User: My target is an acetyltransferase from Alphaproteobacteria.

Target sequence: MLETQRLILRPSRRADIPELFEFLGNAVAMQHTHSDKTLRECQRRVMVHEWRRRRDGCAPWVVVRREDGRIIGWGGLYEDPFDPGWNYEVGYYFRPEVWGNGYASELVSAALGFADTQLKLPEVWAMAHPDNSGSQRVLEKAGFVFARRLHDRNRLLFRRRRPITDP

Starting minibinder, 77 residues: SERRRELMEEAKEFRDLFADLAEELAELIKSRRSSGGGHHNSDDFRKEIKILIKFLREIRKDFPEFLKEFIKELKKE

Modelled complex:
């Protein structure tokens, strides 16, 4: 479990699935990526990632807003067991009503801090939809640099290298 | 102990995840036969079945390592 200024970042539990599904299963919230069609599909995605936490050293966090205890997102540092081969990635999903409040940047900063200090990863990757300028800006502000376009996936691939001197 | 309680919850999560994936696999195989693959991409069904089998195998392989840790914690009194 990690804490930031406004966020609590913790492992997912089966009891969280209905609340997570409110946005992970919402077409508008997930307009630039995969939307879970059923509660079962959401549970599979979330809980497979949680099982992988023991092996990988990381997995997406449930993002809880400290102010009111509400689950507002899901994401962080992970390896994707459903699309393997991309090494460690950063990704995130938030409820639409909290977009534009800097929560994504706050989560990404915490994830990169964890990657740098706990896992000591030399580099971390991320993908963003070409039309998702918000995600691109978040990644760039966090020190990710555009690497290449993935035409087969309609995605932009970004890379962030660990700073030579750990902050 | 609190660590013991945590490991008990993890054991339940292992059991539940394995059961969920096994049930999903069984239903998907049955659904593929029922649907005849007509309006569903048969490659999508095949890929999903393969990934479910992969996860079931991996979870089964991970359980002995978890059990060793669990027994180790039980011996701490």
């Amino acid at each position: 479990m990690l804490e930031t200024q406004r966020l609590i970042l913790r492992p997912s539990r089966r009891a969280d699935i209905p609340e997570l599904f409110e946005f992970l299963g919402n077409a508008v919230a997930m307009q630039h990526t995969h939307s879970d069609k059923t509660l079962r599909e959401c549970q599979r995605r979330v809980m497979v990632h949680e099982w992988r936490r023991r092996r990988d050293g990381c997995a997406p966090w449930v993002v809880v807003r400290r102010e009111d205890g509400r689950i507002i997102g899901w994401g962080g540092l992970y390896e994707d067991p459903f699309d393997p081969g991309w090494n460690y990635e950063v990704g995130y999903y938030f409820r639409p009503e909290v977009w534009g409040n800097g929560y994504a940047s706050e989560l990404v900063s915490a994830a990169l801090g964890f990657a740098d200090t706990q896992l000591k990863l030399p580099e971390v990757w991320a993908m963003a939809h070409p039309d998702n300028s918000g995600s691109q800006r978040v990644l760039e502000k966090a020190g990710f640099v555009f690497a290449r376009r993935l035409h087969d996936r309609n995605r932009l691939l970004f890379r962030r290298r660990r700073p030579i001197t750990d902050p | 102990s609190e660590r013991r309680r945590e490991l008990m919850e993890e054991a339940k999560e292992f059991r539940d995840l394995f059961a969920d994936l096994a049930e999903e696999l069984a239903e998907l195989i049955k659904s593929r036969r029922s649907s005849g693959g007509g309006h569903h991409n048969s490659d999508d069904f095949r890929k999903e079945i393969k990934i479910l089998i992969k996860f079931l195998r991996e979870i089964r392989k991970d359980f002995p390592e978890f059990l060793k840790e669990f027994i180790k914690e039980l011996k701490k009194e």

What is the site like?

Reply: It is mostly helical, with a hydrophobic patch of target M47, V48, W51, P81 and F82 among target arginines R14, R40, R44, R54 and R55. Two binder helices lie against it. All structures and binding effects here are computed, not measured.

User: Does I59T tighten or loosen the complex?

Reply: It loosens the modelled complex greatly. Binder I59, on helix 2, rests against target W51, and with threonine no reliable pose emerges. A smaller, more polar side chain probably suits that aromatic ring poorly.

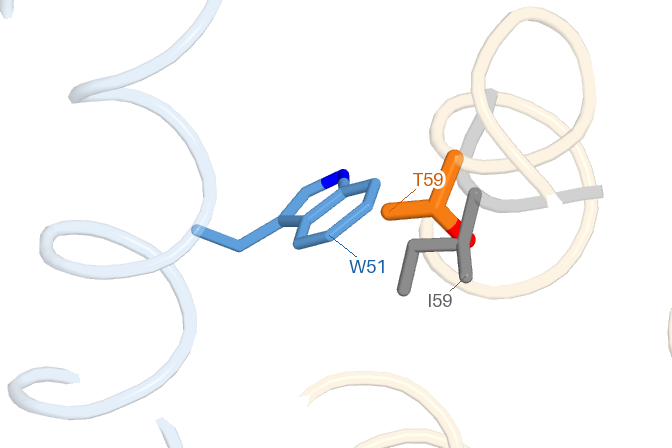
I59T beside target W51, with the old side chain gray, the new one orange and target residues blue. The close-ups each come from a single predicted structure, whose polar contacts are dashed; the text counts only contacts that most of the models share.

User: Does D20F+L21Q+E58D strengthen the binder's hold?

Reply: No, predicted binding gets far weaker. Originally, binder D20 pairs with target R14 and hydrogen-bonds to Q43, binder L21 touches target R44, and binder E58 meets target W51 and R55. The variant cannot be placed confidently, and no single substitution can be blamed.

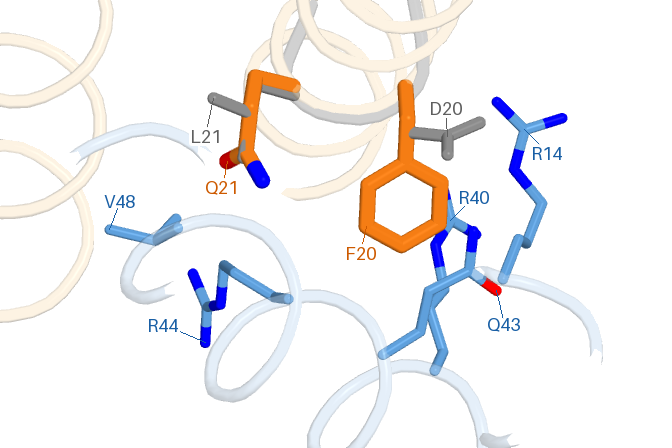
D20F and L21Q with target R14, R40, Q43, R44 and V48.

User: Is F55V a stronger or weaker binder?

Reply: Much weaker, by prediction. Binder F55, on helix 2, spans target V48, P81 and F82. Valine misses P81, suggesting that the patch needs the ring's reach.

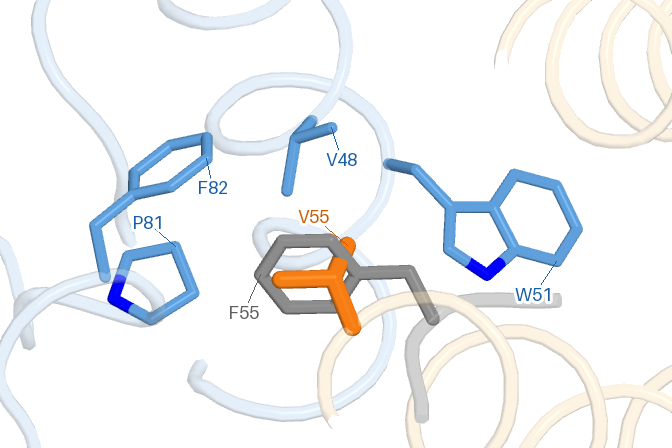
F55V with target V48, W51, P81 and F82.

User: What is your verdict on E13Y+F55S+F66L?

Reply: A large predicted hindrance, leaving no dependable pose. Binder E13 lies against target R14 beforehand, and binder F66 grazes target R54. Losing the binder's F55 ring is a plausible cause, though it is not isolated here.

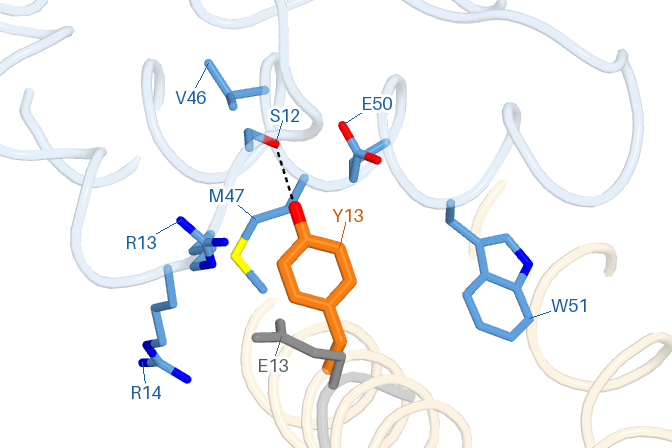
E13Y near target R13, R14, M47 and W51.

User: Does L21F+L52M+F66I make the complex tighter or looser?

Reply: Far looser in the model. Binder L21 contacts target R44, while binder L52 and F66 only brush target R44 and R54, respectively. All three stay hydrophobic, and without a trustworthy pose the loss is unexplained.

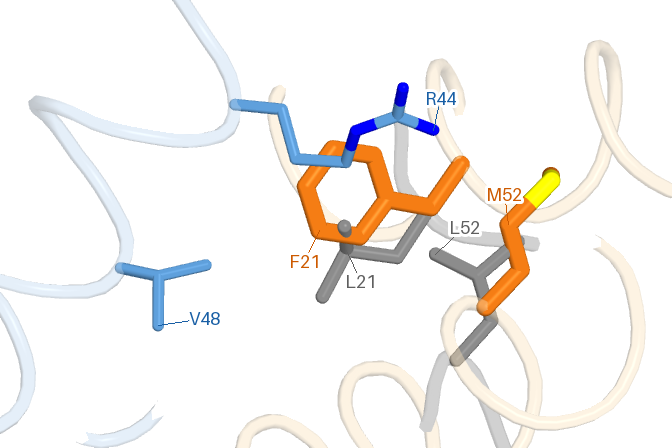
L21F and L52M beside target R44 and V48.

User: Does E48V strengthen binding?

Reply: No, computed binding falls steeply. Binder E48, on helix 2, forms a salt bridge with target R44. Valine may suit this polar spot badly, but its pose is uncertain, and the missing bridge need not be the cause.

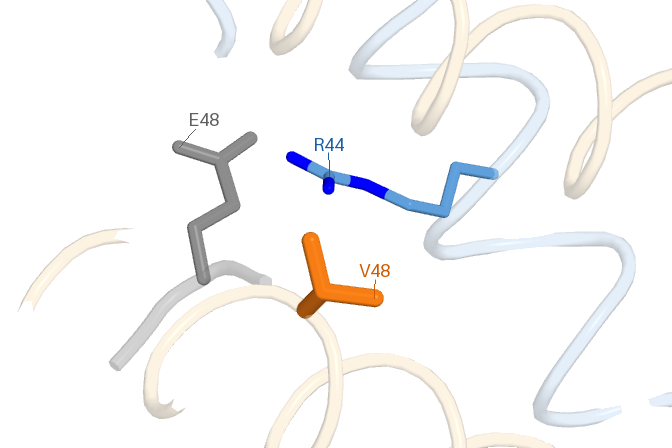
E48V laid onto the earlier design's pose, beside target R44.

User: Is L21F+E69D stronger or weaker?

Reply: Much weaker in the prediction, with no settled pose. Phenylalanine might crowd target R44 where binder L21 fits, or aspartate might fall short of binder E69's bridge to target R54.

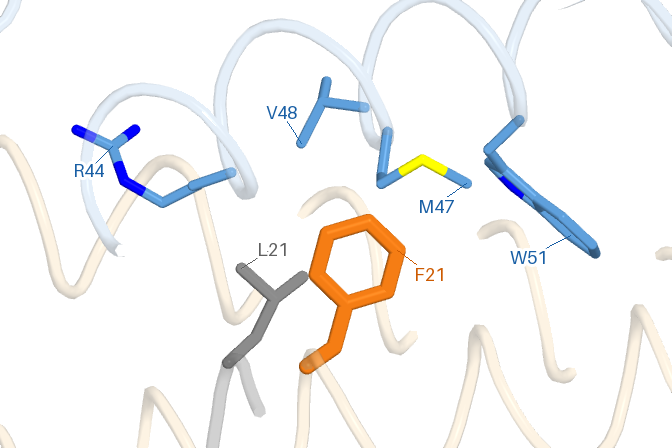
L21F with target R44, M47, V48 and W51.

User: Is D16Q+I51Q a help, a hindrance or neither?

Reply: A predicted help, and it replaces the start as the working design. Binder Q16 still leans on target R14 but gives up the salt bridge, while binder E13 gains one to that arginine. Binder Q51 touches target F82 as isoleucine does. The exchange of partners may matter, but neither substitution earns separate credit.

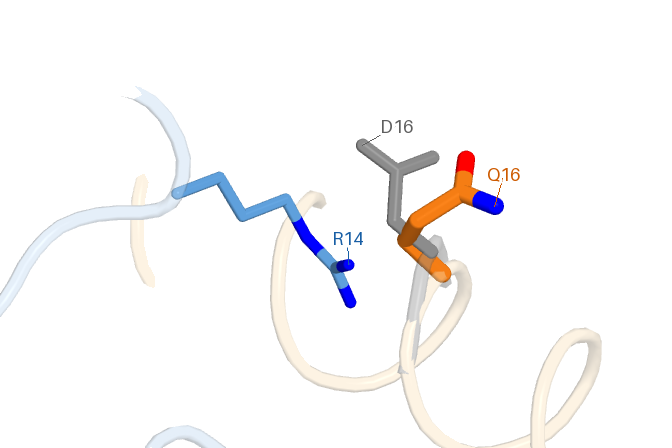
D16Q beside target R14.

User: Does D20N+D62K tighten or loosen the complex?

Reply: It loosens the computed complex sharply. Binder N20 loses the aspartate's bonds to target R14 and Q43. Binder K62 still meets target W51 but loses the bridge to target R55. Removing two acids and adding a positive charge probably works against so basic a surface.

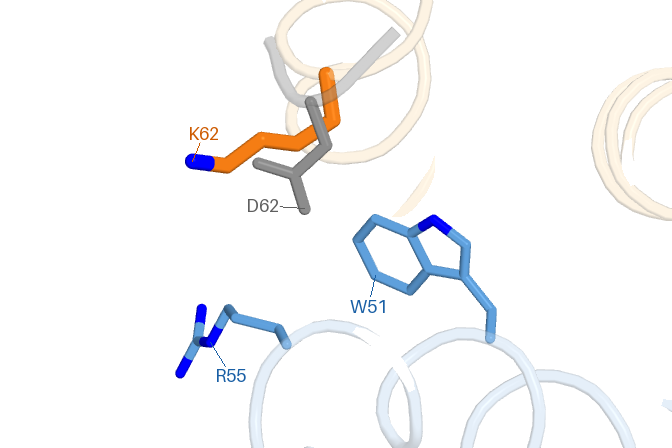
D62K with target W51 and R55.

User: Does I59L improve the hold?

Reply: No, predicted binding stays roughly level. Leucine keeps the contact with target W51, apparently supplying the hydrophobic bulk that threonine lacks. The working design retains I59.

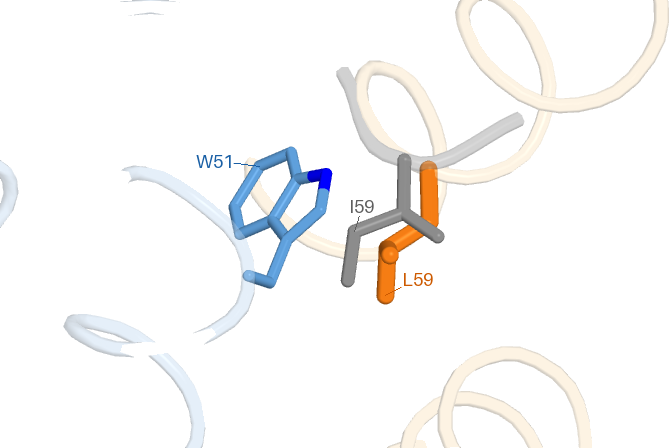
I59L against target W51.

User: Is E24D stronger or weaker than the working design?

Reply: Stronger in the model, so it is carried forward. On helix 1, binder E24 touches target R40 but bridges only to target R44, whereas D24 bridges to both. Target R40 also gains a bridge with binder D20 and loses one with binder E27. The shorter acid seems to organize this charged cluster better.

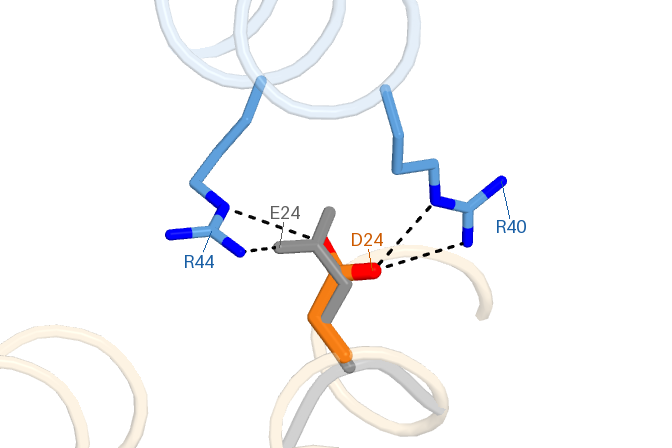
E24D with target R40 and R44.

User: How do you judge E10I+D20E+K54R?

Reply: Neither help nor hindrance by prediction, so it is not kept. Binder I10 trades a bridge with target R54 for packing against that residue and W51. Binder E20 keeps the bridge to target R14 but not to R40, and binder R54 adds a hydrogen bond to the backbone of target P81. Gains and losses may cancel.

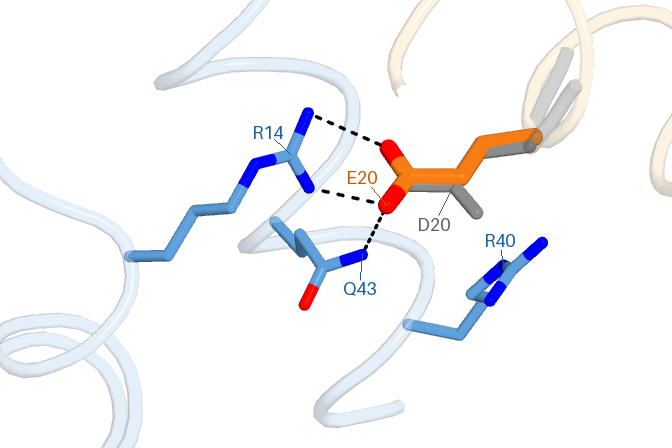
D20E with target R14, R40 and Q43.

User: Is the complex tighter or looser with L17M+D20K+I59L?

Reply: Far looser as modelled, with no credible placement. In the working design, binder L17 sits on target M47, V48 and W51, and binder D20 bridges target R14 and R40. Those arginines would likely repel lysine, although methionine may contribute. I59L alone changes little.

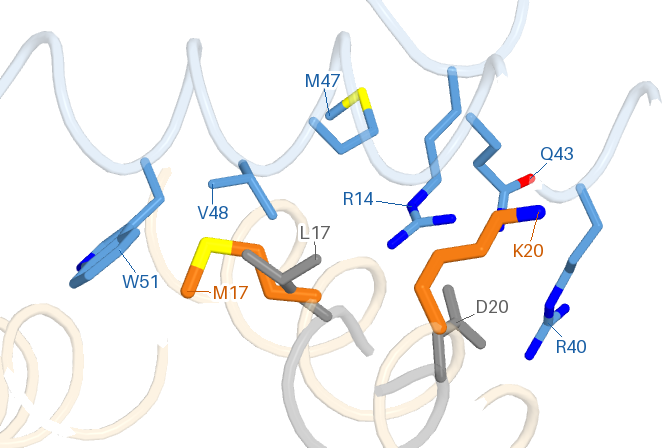
L17M and D20K laid onto the earlier design's pose, near target R14, R40, M47 and W51.

User: Does E10I+I59L strengthen binding?

Reply: No, it is expected to weaken. Binder L59 still meets target W51 and binder I10 touches target R54, but that arginine loses its bridges to binder E10 and E69. Since I59L alone is about neutral earlier, E10I is the likelier cost in this combination.

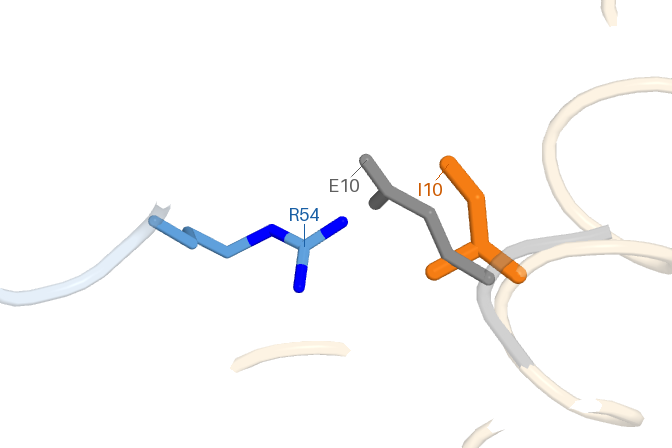
E10I beside target R54.

User: Is F14L+E48S+E58D stronger or weaker?

Reply: About on par in the prediction, and it is not adopted. Binder L14 and D58 both stay against target W51, while the bridges from binder E48 and E58 to target R44 and R55 disappear. Those bridges look dispensable here, so the E48V result may reflect valine itself or the earlier background.

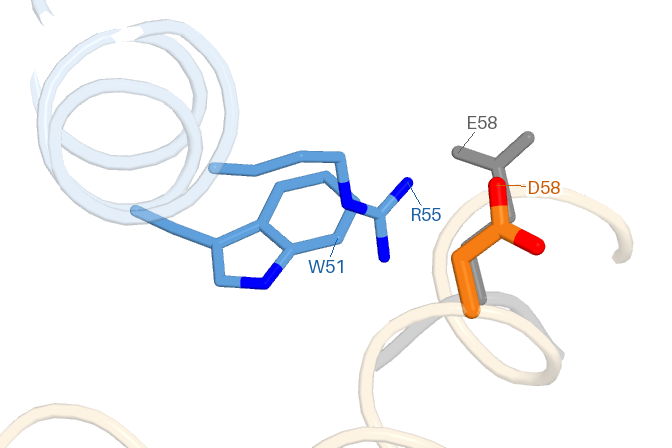
E58D with target W51 and R55.

User: Does F55I help, hinder or neither?

Reply: It hinders predicted binding. Like valine, isoleucine reaches target V48 and F82 but misses P81, and binder D24 and L52 also stop packing against target R44. Being hydrophobic seems insufficient at this position.

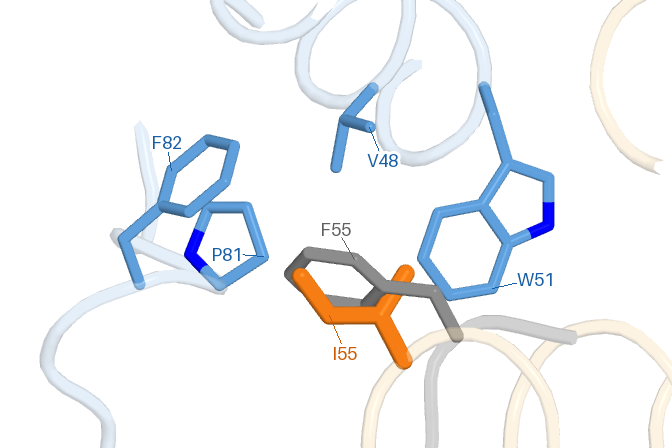
F55I with target V48, W51, P81 and F82.

User: Does K54R alone tighten or loosen the complex?

Reply: Neither, the modelled complex is about as tight, so it is not kept. Binder K54, on helix 2, has no lasting target partner. Arginine hydrogen-bonds to the backbone of target P81, with no evident benefit.

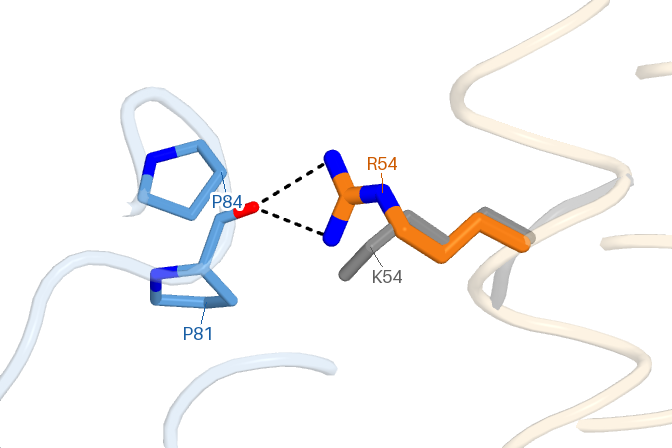
Binder K54R near target P81 and P84.

User: Does E10I+E13D+K54R strengthen the hold?

Reply: Yes, predicted binding strengthens, and this becomes the working design. Binder I10 gives up the bridge to target R54 and rests on target R13. Binder D13 bridges to target R13 instead of R14, hydrogen-bonds to the R14 backbone and touches target M47. Binder R54 bonds to the target P81 backbone, though close to the positive target R52. Target W51 gains packing from binder F66 and loses it from binder L17 and E58. E13D is a plausible contributor, but no variant isolates it.

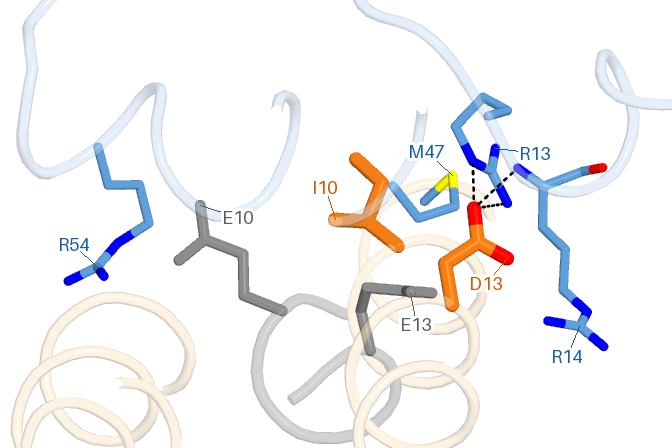
E13D and E10I with target R13, R14, M47 and R54.

User: Which design is best overall?

Reply: The one carrying E10I+E13D+D16Q+E24D+I51Q+K54R. It is predicted to bind far better than the start, with a confidently modelled interface.

Final sequence: SERRRELMEIAKDFRQLFADLAEDLAELIKSRRSSGGGHHNSDDFRKEIKQLIRFLREIRKDFPEFLKEFIKELKKE

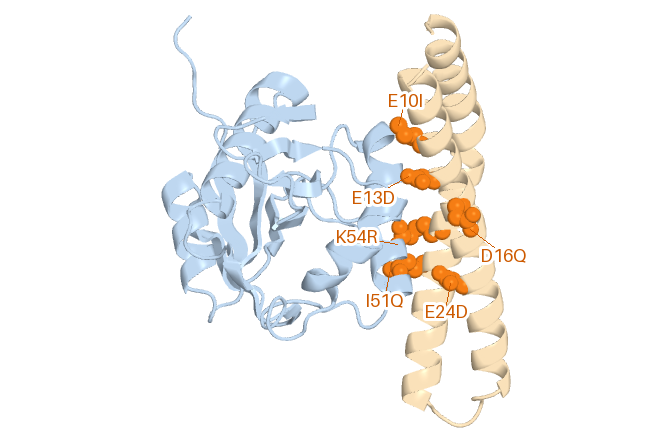
The final complex, with the target pale blue, the binder pale orange and side chains that differ from the start as orange spheres.

User: What does this target want from a binder?

Reply: The predictions favor acids along helix 1, with aspartates at binder positions 13, 20 and 24 facing target R13, R14, R40 and R44. The evidence for the shorter acid is cleanest at 24. They also favor a hydrophobic center: binder F55 across target V48, P81 and F82, isoleucine or leucine at binder 59 against target W51, and binder L17 and L21 beside target V48, though those leucines are only changed in combinations.

They disfavor smaller side chains at binder 55, threonine at 59, valine at 48, and combinations that remove the acid at 20. An extra hydrogen bond need not help and some salt bridges can go, so each contact is best judged together with its neighbors.